The site on this bacterial helix-turn-helix transcriptional regulator posed a mixed chemical problem: aromatic rings, prolines and a glycine lay beside lysines and arginines, so a minibinder had to cover nonpolar surface while accommodating positive charge. All structures and binding effects here were computed, not measured.

Target: MTDTVRDIFLAFVRVHILYHAAHERIFGAGMAEELGRHGYTLSPGTLYPLLHRLELEGLLVSESEVVGGKVRKYYVATDRGREVLAEIRPKLSELVGEALPHEPNAAARTKSSRTTRR

Starting binder: MYEIISLEYYDQPIDFPAKELNDLEEMANYLSDEFDAPIRLYPDPENNGPGDPYTVYYFEVDGDRYYVRVREV

Folding the sequences together gives this model.
Amino acid sequence: MTDTVRDIFLAFVRVHILYHAAHERIFGAGMAEELGRHGYTLSPGTLYPLLHRLELEGLLVSESEVVGGKVRKYYVATDRGREVLAEIRPKLSELVGEALPHEPNAAARTKSSRTTRR
Amino acid sequence: MYEIISLEYYDQPIDFPAKELNDLEEMANYLSDEFDAPIRLYPDPENNGPGDPYTVYYFEVDGDRYYVRVREV
Repeated sequence: MTDTVRDIFLAFVRVHILYHAAHERIFGAGMAEELGRHGYTLSPGTLYPLLHRLELEGLLVSESEVVGGKVRKYYVATDRGREVLAEIRPKLSELVGEALPHEPNAAARTKSSRTTRR
Repeated sequence: MYEIISLEYYDQPIDFPAKELNDLEEMANYLSDEFDAPIRLYPDPENNGPGDPYTVYYFEVDGDRYYVRVREV
């Protein structure tokens, strides 16, 4: 993976984090699992600095609670984080229209076919 | 037998399940797998009191320093 591709994917990861933090409380292990479902496998050495930077920039705010005698930190989007997500949305829509290939739909043509052909 | 009892980055606890490991070498290997990076543990006596039931180590990944508290189980 080139440095450019990695940077682009990490930008997508930041948007995923903002989106989920705007809709629910998130925590590191849960965010890692959620990103894995989207095809992003991040080590703690990548994920936690991203969360930390988003908090320093005022896009996330953290809360602490004790669960089973252990401190856990949760993140939620701030009002500024929600504004940033809203600013990003039209740019993503425009990019999707340009960047994604329009696959020819040859396999999607519907035909009456005998079941034994497959 | 050793256990990682906490892992921290910039005073933030990292969600990490308690893990029992046979020795420090196994611990460094475990952390190396989790961080997808080579890890070497260094003692951090400045953050240890003489009566503490644990030892503090640090390691670095991509220039970021992490702290781990380890105790014998």

The binder initially used a loop (Y9, Y10, Q12, I14 and D15) and F35 on its first helix. Each candidate added mutations to the baseline, the best binder so far.

## Candidate 1

First came Q12→F + D15→W, which was predicted to hurt binding. Q12 had hydrogen-bonded to target H52, E55 and Y75, and D15 had formed a salt bridge with target R72. The aromatic replacements could not reproduce that chemistry, and no reliable pose emerged.

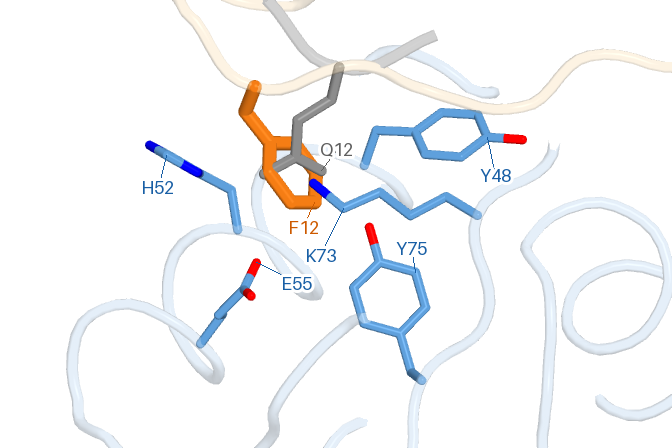
Q12→F near target Y48, H52, E55, K73 and Y75, with the old side chain gray, the new one orange and target residues blue. Here and below, any dashes link polar atoms that lie close in one sampled model; the discussion ignores those that don't recur across predictions.

## Candidate 2

With D15→H + E34→L, engagement was expected to be impaired. Helix residue E34 had only grazed target S43 and P44, so losing D15's charge pairing with target R72 seemed the likelier cause, though the variant could not be placed confidently.

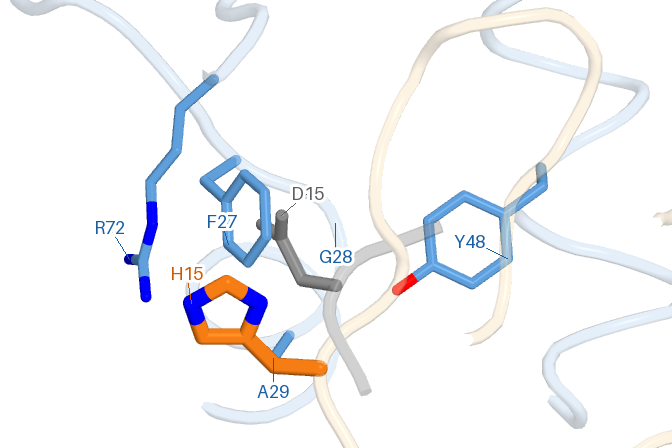
D15→H beside target F27, A29, Y48 and R72.

## Candidate 3

The Y9→F + F16→I variant gained predicted strength and became the baseline. F9 packed against target Y48, P49 and H52 just as tyrosine had, suggesting that the hydroxyl was dispensable. Loop position 16 made no lasting contact before or after, so the contacts did not explain the gain.

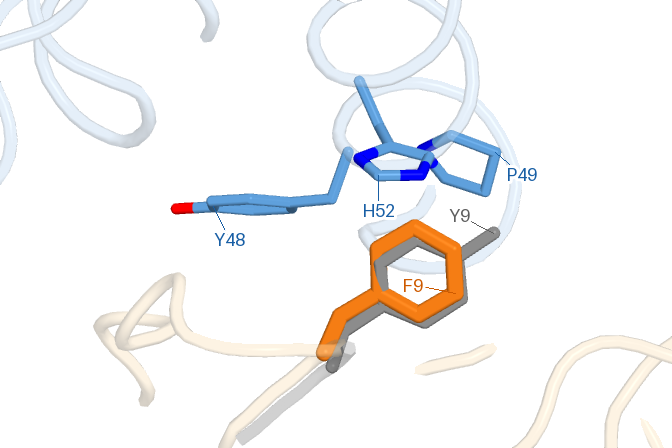
Y9→F beside target Y48, P49 and H52.

## Candidate 4

F9→M + Q12→K was expected to bind far more weakly, and its pose was uncertain. Methionine gave up the flat ring that had rested on target Y48, P49 and H52. In this baseline Q12 lay against target Y48 and K73, where another lysine might have been repelled.

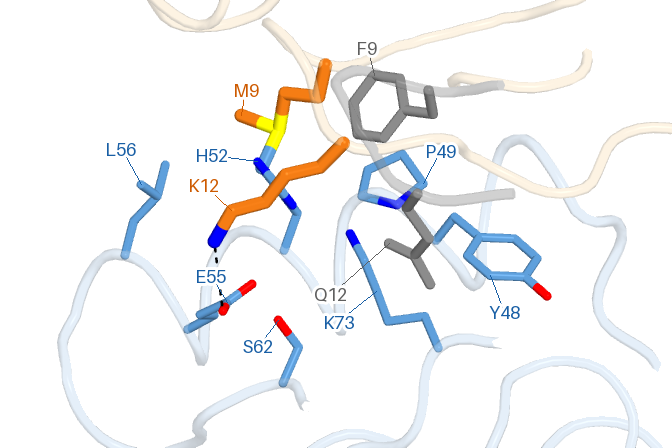
F9→M + Q12→K among target Y48, P49, H52, E55 and K73.

## Candidate 5

The model estimated that Q12→R + I14→F greatly diminished binding, leaving no dependable pose. Arginine again put positive charge near target K73, while phenylalanine may have been too bulky where I14 had fitted against target P44 and Y48.

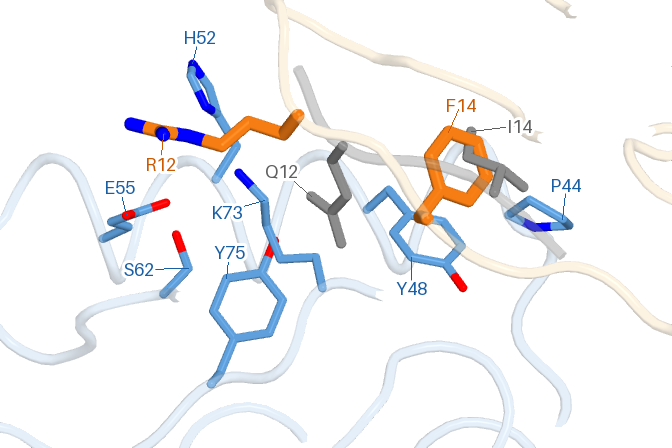
Q12→R + I14→F near target P44, Y48, H52 and K73.

## Candidate 6

With Y10→D + I14→L, the modelled complex was less stable and its geometry unresolved. Aspartate removed the ring that had leaned on target H52. Leucine kept isoleucine's size but moved its branch point, perhaps fitting target P44 and Y48 less well.

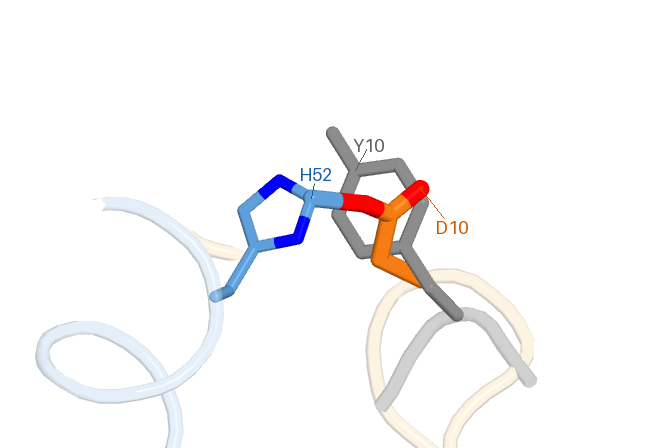
Y10→D beside target H52.

## Candidate 7

Next was D15→N + Y66→T, predicted to hurt binding. In this baseline D15 rested on target A29, and Y66, on the third strand, brushed target P44, G45 and P49. Losing either the charge or the ring could have mattered; there was no trustworthy pose to tell.

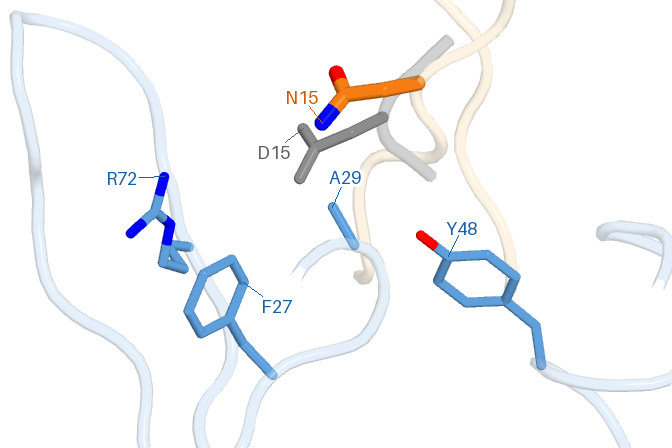
D15→N near target F27, A29, Y48 and R72.

## Candidate 8

Taking on D11→I + Y66→V was expected to impair engagement severely. Loop residue D11 had formed a salt bridge with target K73, which isoleucine could not make, and valine shortened position 66's reach toward target P44, G45 and P49. The variant found no convincing placement.

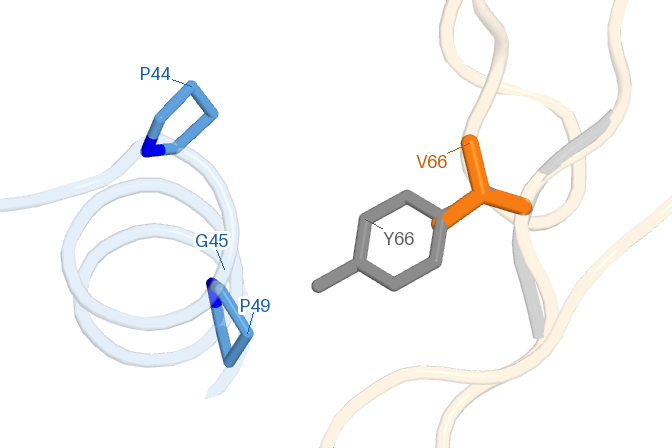
Y66→V, laid onto the earlier design's pose, near target P44, G45 and P49.

## Candidate 9

The Q12→Y + D15→Y variant lost predicted strength. Y12 kept glutamine's packing on target Y48 and K73, added L51 and H52, and hydrogen-bonded to H52 and E55. Y15 stayed on target A29, and binder P13 gained target K73. These richer contacts did not explain the loss, although the loop had given up a negative charge.

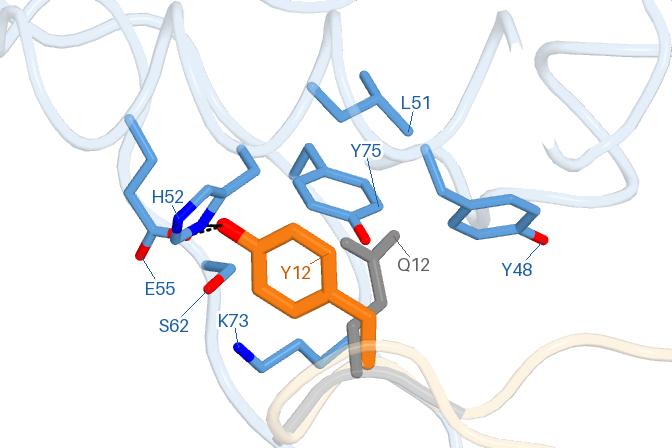
Q12→Y among target Y48, L51, H52, E55, K73 and Y75.

## Candidate 10

D15→Q + F35→A was expected to bind much more weakly and gave no clear pose. Glutamine neutralized the residue beside target A29, while alanine removed the ring covering target P44 and G45. Glycine leaves backbone exposed for a flat ring to lie on, which a methyl group could hardly replace.

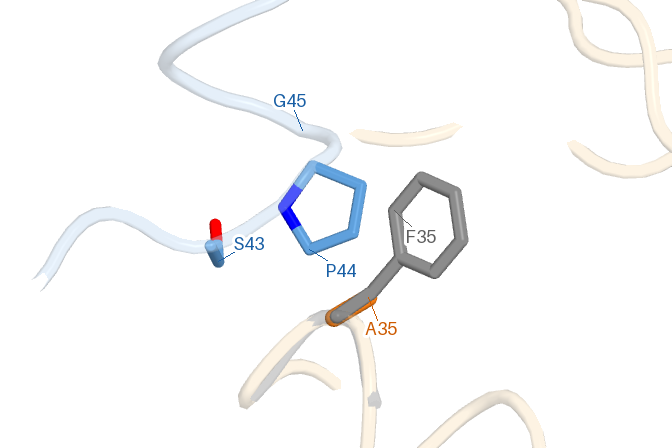
F35→A, laid onto the earlier design's pose, near target S43, P44 and G45.

## Candidate 11

By the model's estimate, Y10→N + I14→T sharply diminished binding, with the pose left in doubt. Asparagine removed the ring against target H52. Threonine kept isoleucine's branching but brought a hydroxyl to the nonpolar contact with target P44 and Y48, possibly an unwelcome one.

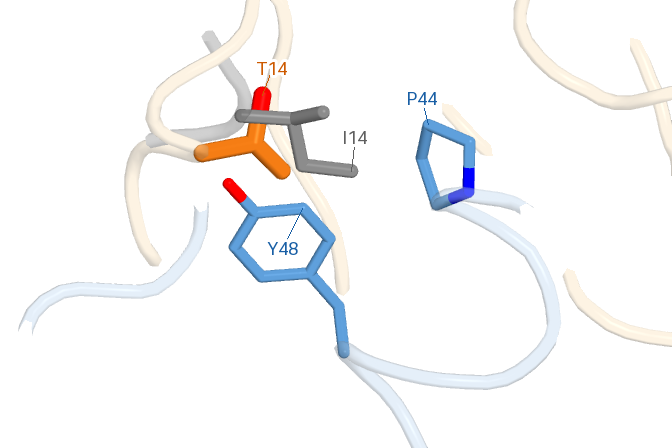
I14→T beside target P44 and Y48.

## Candidate 12

Once the binder acquired Y10→S + D15→L, the complex was predicted to be far less stable and could not be positioned reliably. Serine probably offered target H52 too little surface, and leucine removed the acid beside target A29, near R72.

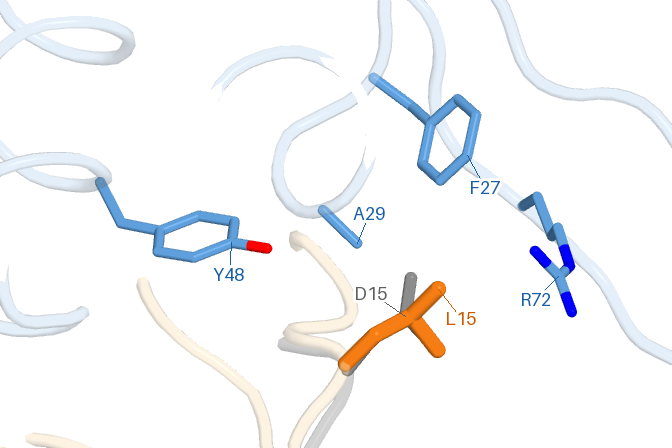
D15→L near target F27, A29, Y48 and R72.

## Candidate 13

Then came P13→S + D64→Y, predicted to help binding greatly; it became the baseline. P13 had packed on target V71, whereas S13 lay against target K70 and made a backbone-to-backbone hydrogen bond with V71. Proline lacks an amide hydrogen, so replacing it plausibly let the loop pair with this target strand.

On the binder's third strand, Y64 kept aspartate's contact with target P49 and added a hydrogen bond to target R53. Either mutation, or both, could have driven the gain.

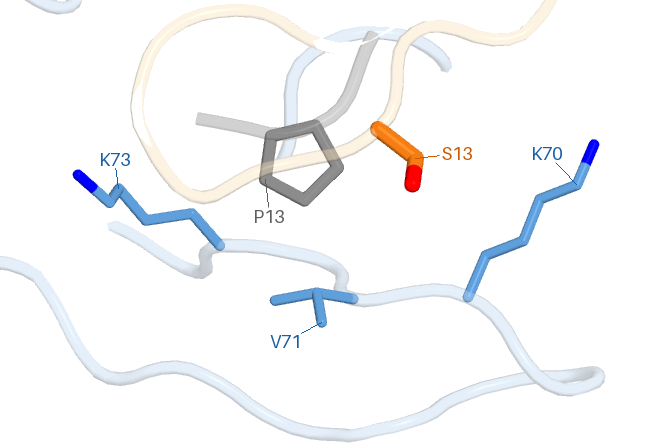
P13→S beside target K70, V71 and K73.

## Candidate 14

With I14→V + D15→E, predicted engagement was enhanced, and both were carried forward. The smaller V14 still packed on target P44 and Y48. E15 kept the target A29 contact and added a salt bridge to target R72 and a backbone hydrogen bond to target Y48; glutamate's extra methylene may have supplied the reach.

Nearby, binder D11 gained packing on target K73, and S13 gained packing on target V71 and a further hydrogen bond to its backbone, suggesting a better-seated loop.

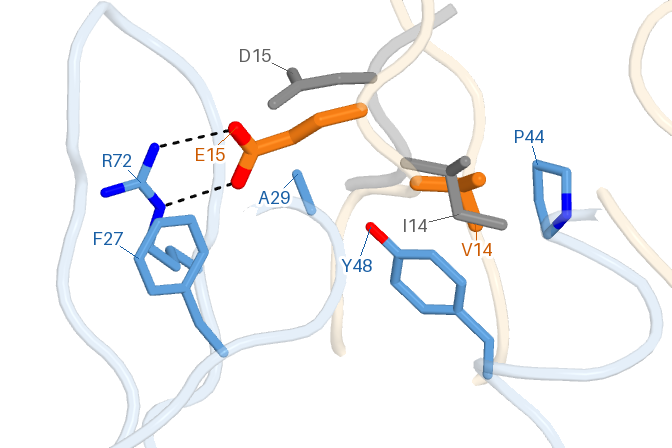
I14→V + D15→E near target F27, A29, P44, Y48 and R72.

## Candidate 15

The V14→L + F35→W variant lost strength in the prediction. W35 retained phenylalanine's packing on target P44 and G45 and its backbone hydrogen bond to S43, but L14 kept only target Y48, losing P44. Binder S13's packing on target V71 and E15's bond to target Y48 also disappeared, as though the loop had been nudged aside.

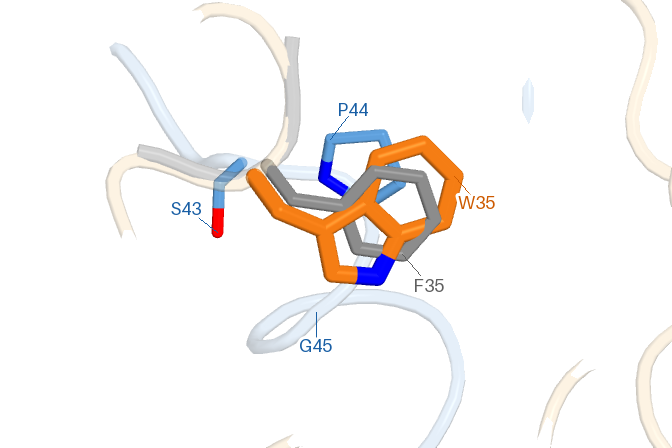
F35→W beside target S43, P44 and G45.

## Candidate 16

Far weaker binding was expected from E15→F + F35→Y. F15 still touched target A29 but lost the R72 salt bridge and the Y48 backbone bond. Y35 covered target P44 and G45 without the bond to S43. Binder S13 and V14 also lost packing on target V71 and P44, respectively, so nonpolar contact apparently could not replace the polar anchors.

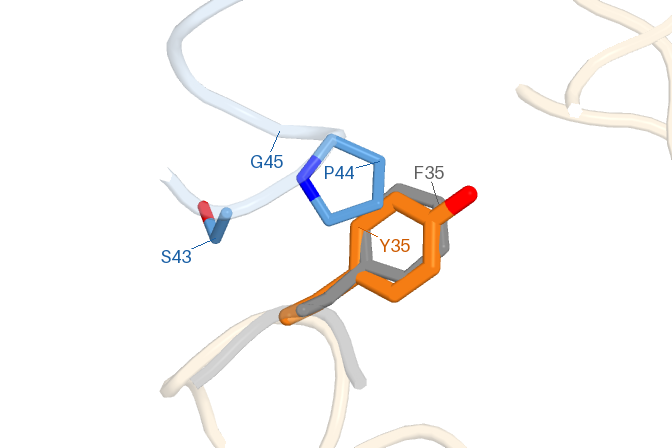
F35→Y beside target S43, P44 and G45.

## Candidate 17

The model estimated that F9→I + E34→D diminished binding greatly. I9 held target Y48 but lost P49 and H52, suggesting that a branched chain could not span the ring's patch. D34 packed on target P44, which glutamate had only skimmed. Binder Y10 gained target P49 and a backbone bond to K73, but D11 lost its hold on K73, and S13 its packing on target V71.

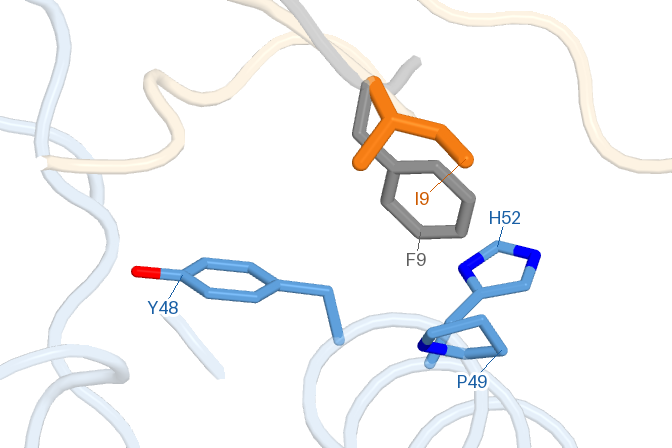
F9→I beside target Y48, P49 and H52.

## Candidate 18

With F9→Y + Q12→F, the modelled complex was much less stable. Y9 kept phenylalanine's contacts. F12 retained target Y48 and K73 and added V71, but lacked the hydrogen bond that Q12 made to target Y75 in this baseline. Binder D11 and S13 lost packing on target K73 and V71, respectively, perhaps crowded by the ring.

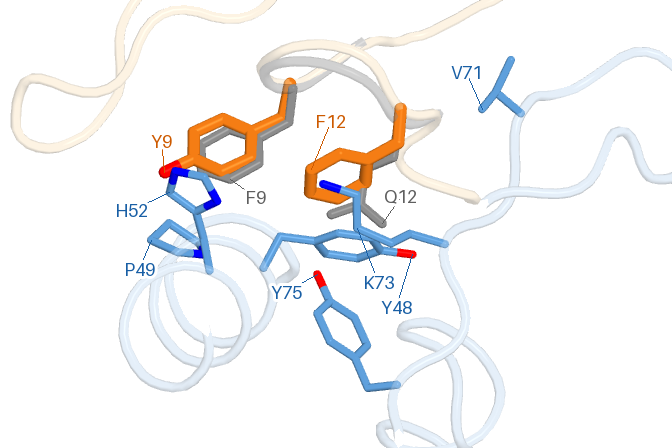
F9→Y + Q12→F among target Y48, P49, H52, V71, K73 and Y75.

## Candidate 19

D11→W + F35→T was predicted to hurt binding badly, with no credible pose. Tryptophan could not keep the salt bridge to target K73, and threonine offered little cover for target P44 and G45, so two separate anchors were probably weakened together.

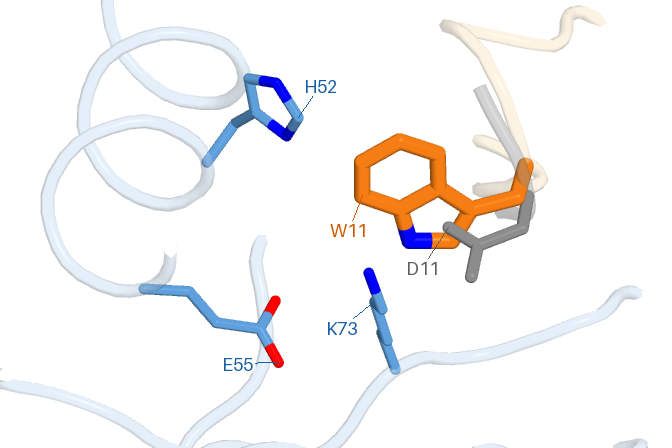
D11→W, laid onto the earlier design's pose, near target H52, E55 and K73.

## What the target wanted

Candidate 14 was best overall, carrying Y9→F + P13→S + I14→V + D15→E + F16→I + D64→Y. It had a confidently modelled interface and was predicted to bind far better than the start.

Final binder: MYEIISLEFYDQSVEIPAKELNDLEEMANYLSDEFDAPIRLYPDPENNGPGDPYTVYYFEVDGYRYYVRVREV

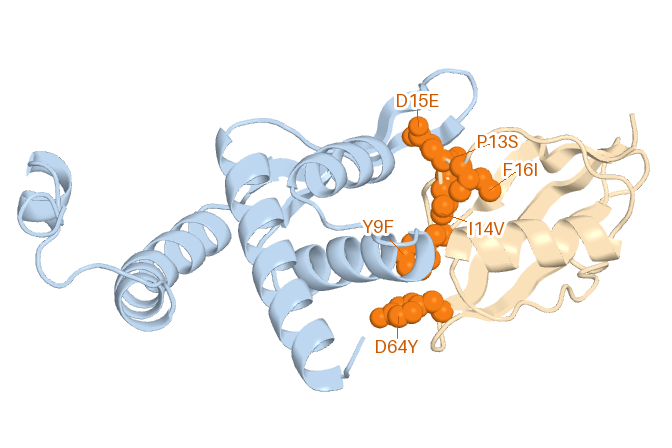
The final complex, with the target pale blue, the binder pale orange and side chains that differ from the start as orange spheres.

Because mutations came in pairs, single-position preferences remained inferences. On the target's helical surface, the predictions favored aromatic binder residues: F9 across Y48, P49 and H52, Y10 on H52, F35 over P44 and G45, and Y64 on P49 with a hydrogen bond to R53. Position 14 suited a compact, beta-branched nonpolar residue against target P44 and Y48.

Elsewhere they favored polar complementarity: binder D11 and E15 paired with target K73 and R72, and neutral Q12 bonded to target Y75. Backbone bonds joined binder S13 to target V71 and binder I5 to target K70, which argued against proline at 13.

The changes to avoid were those found in weaker predicted binders: removing the acids at 11 or 15, putting positive or aromatic side chains at 12, using leucine, phenylalanine or threonine at 14, stripping the rings from 9, 10, 35 or 66, and enlarging the ring at 35.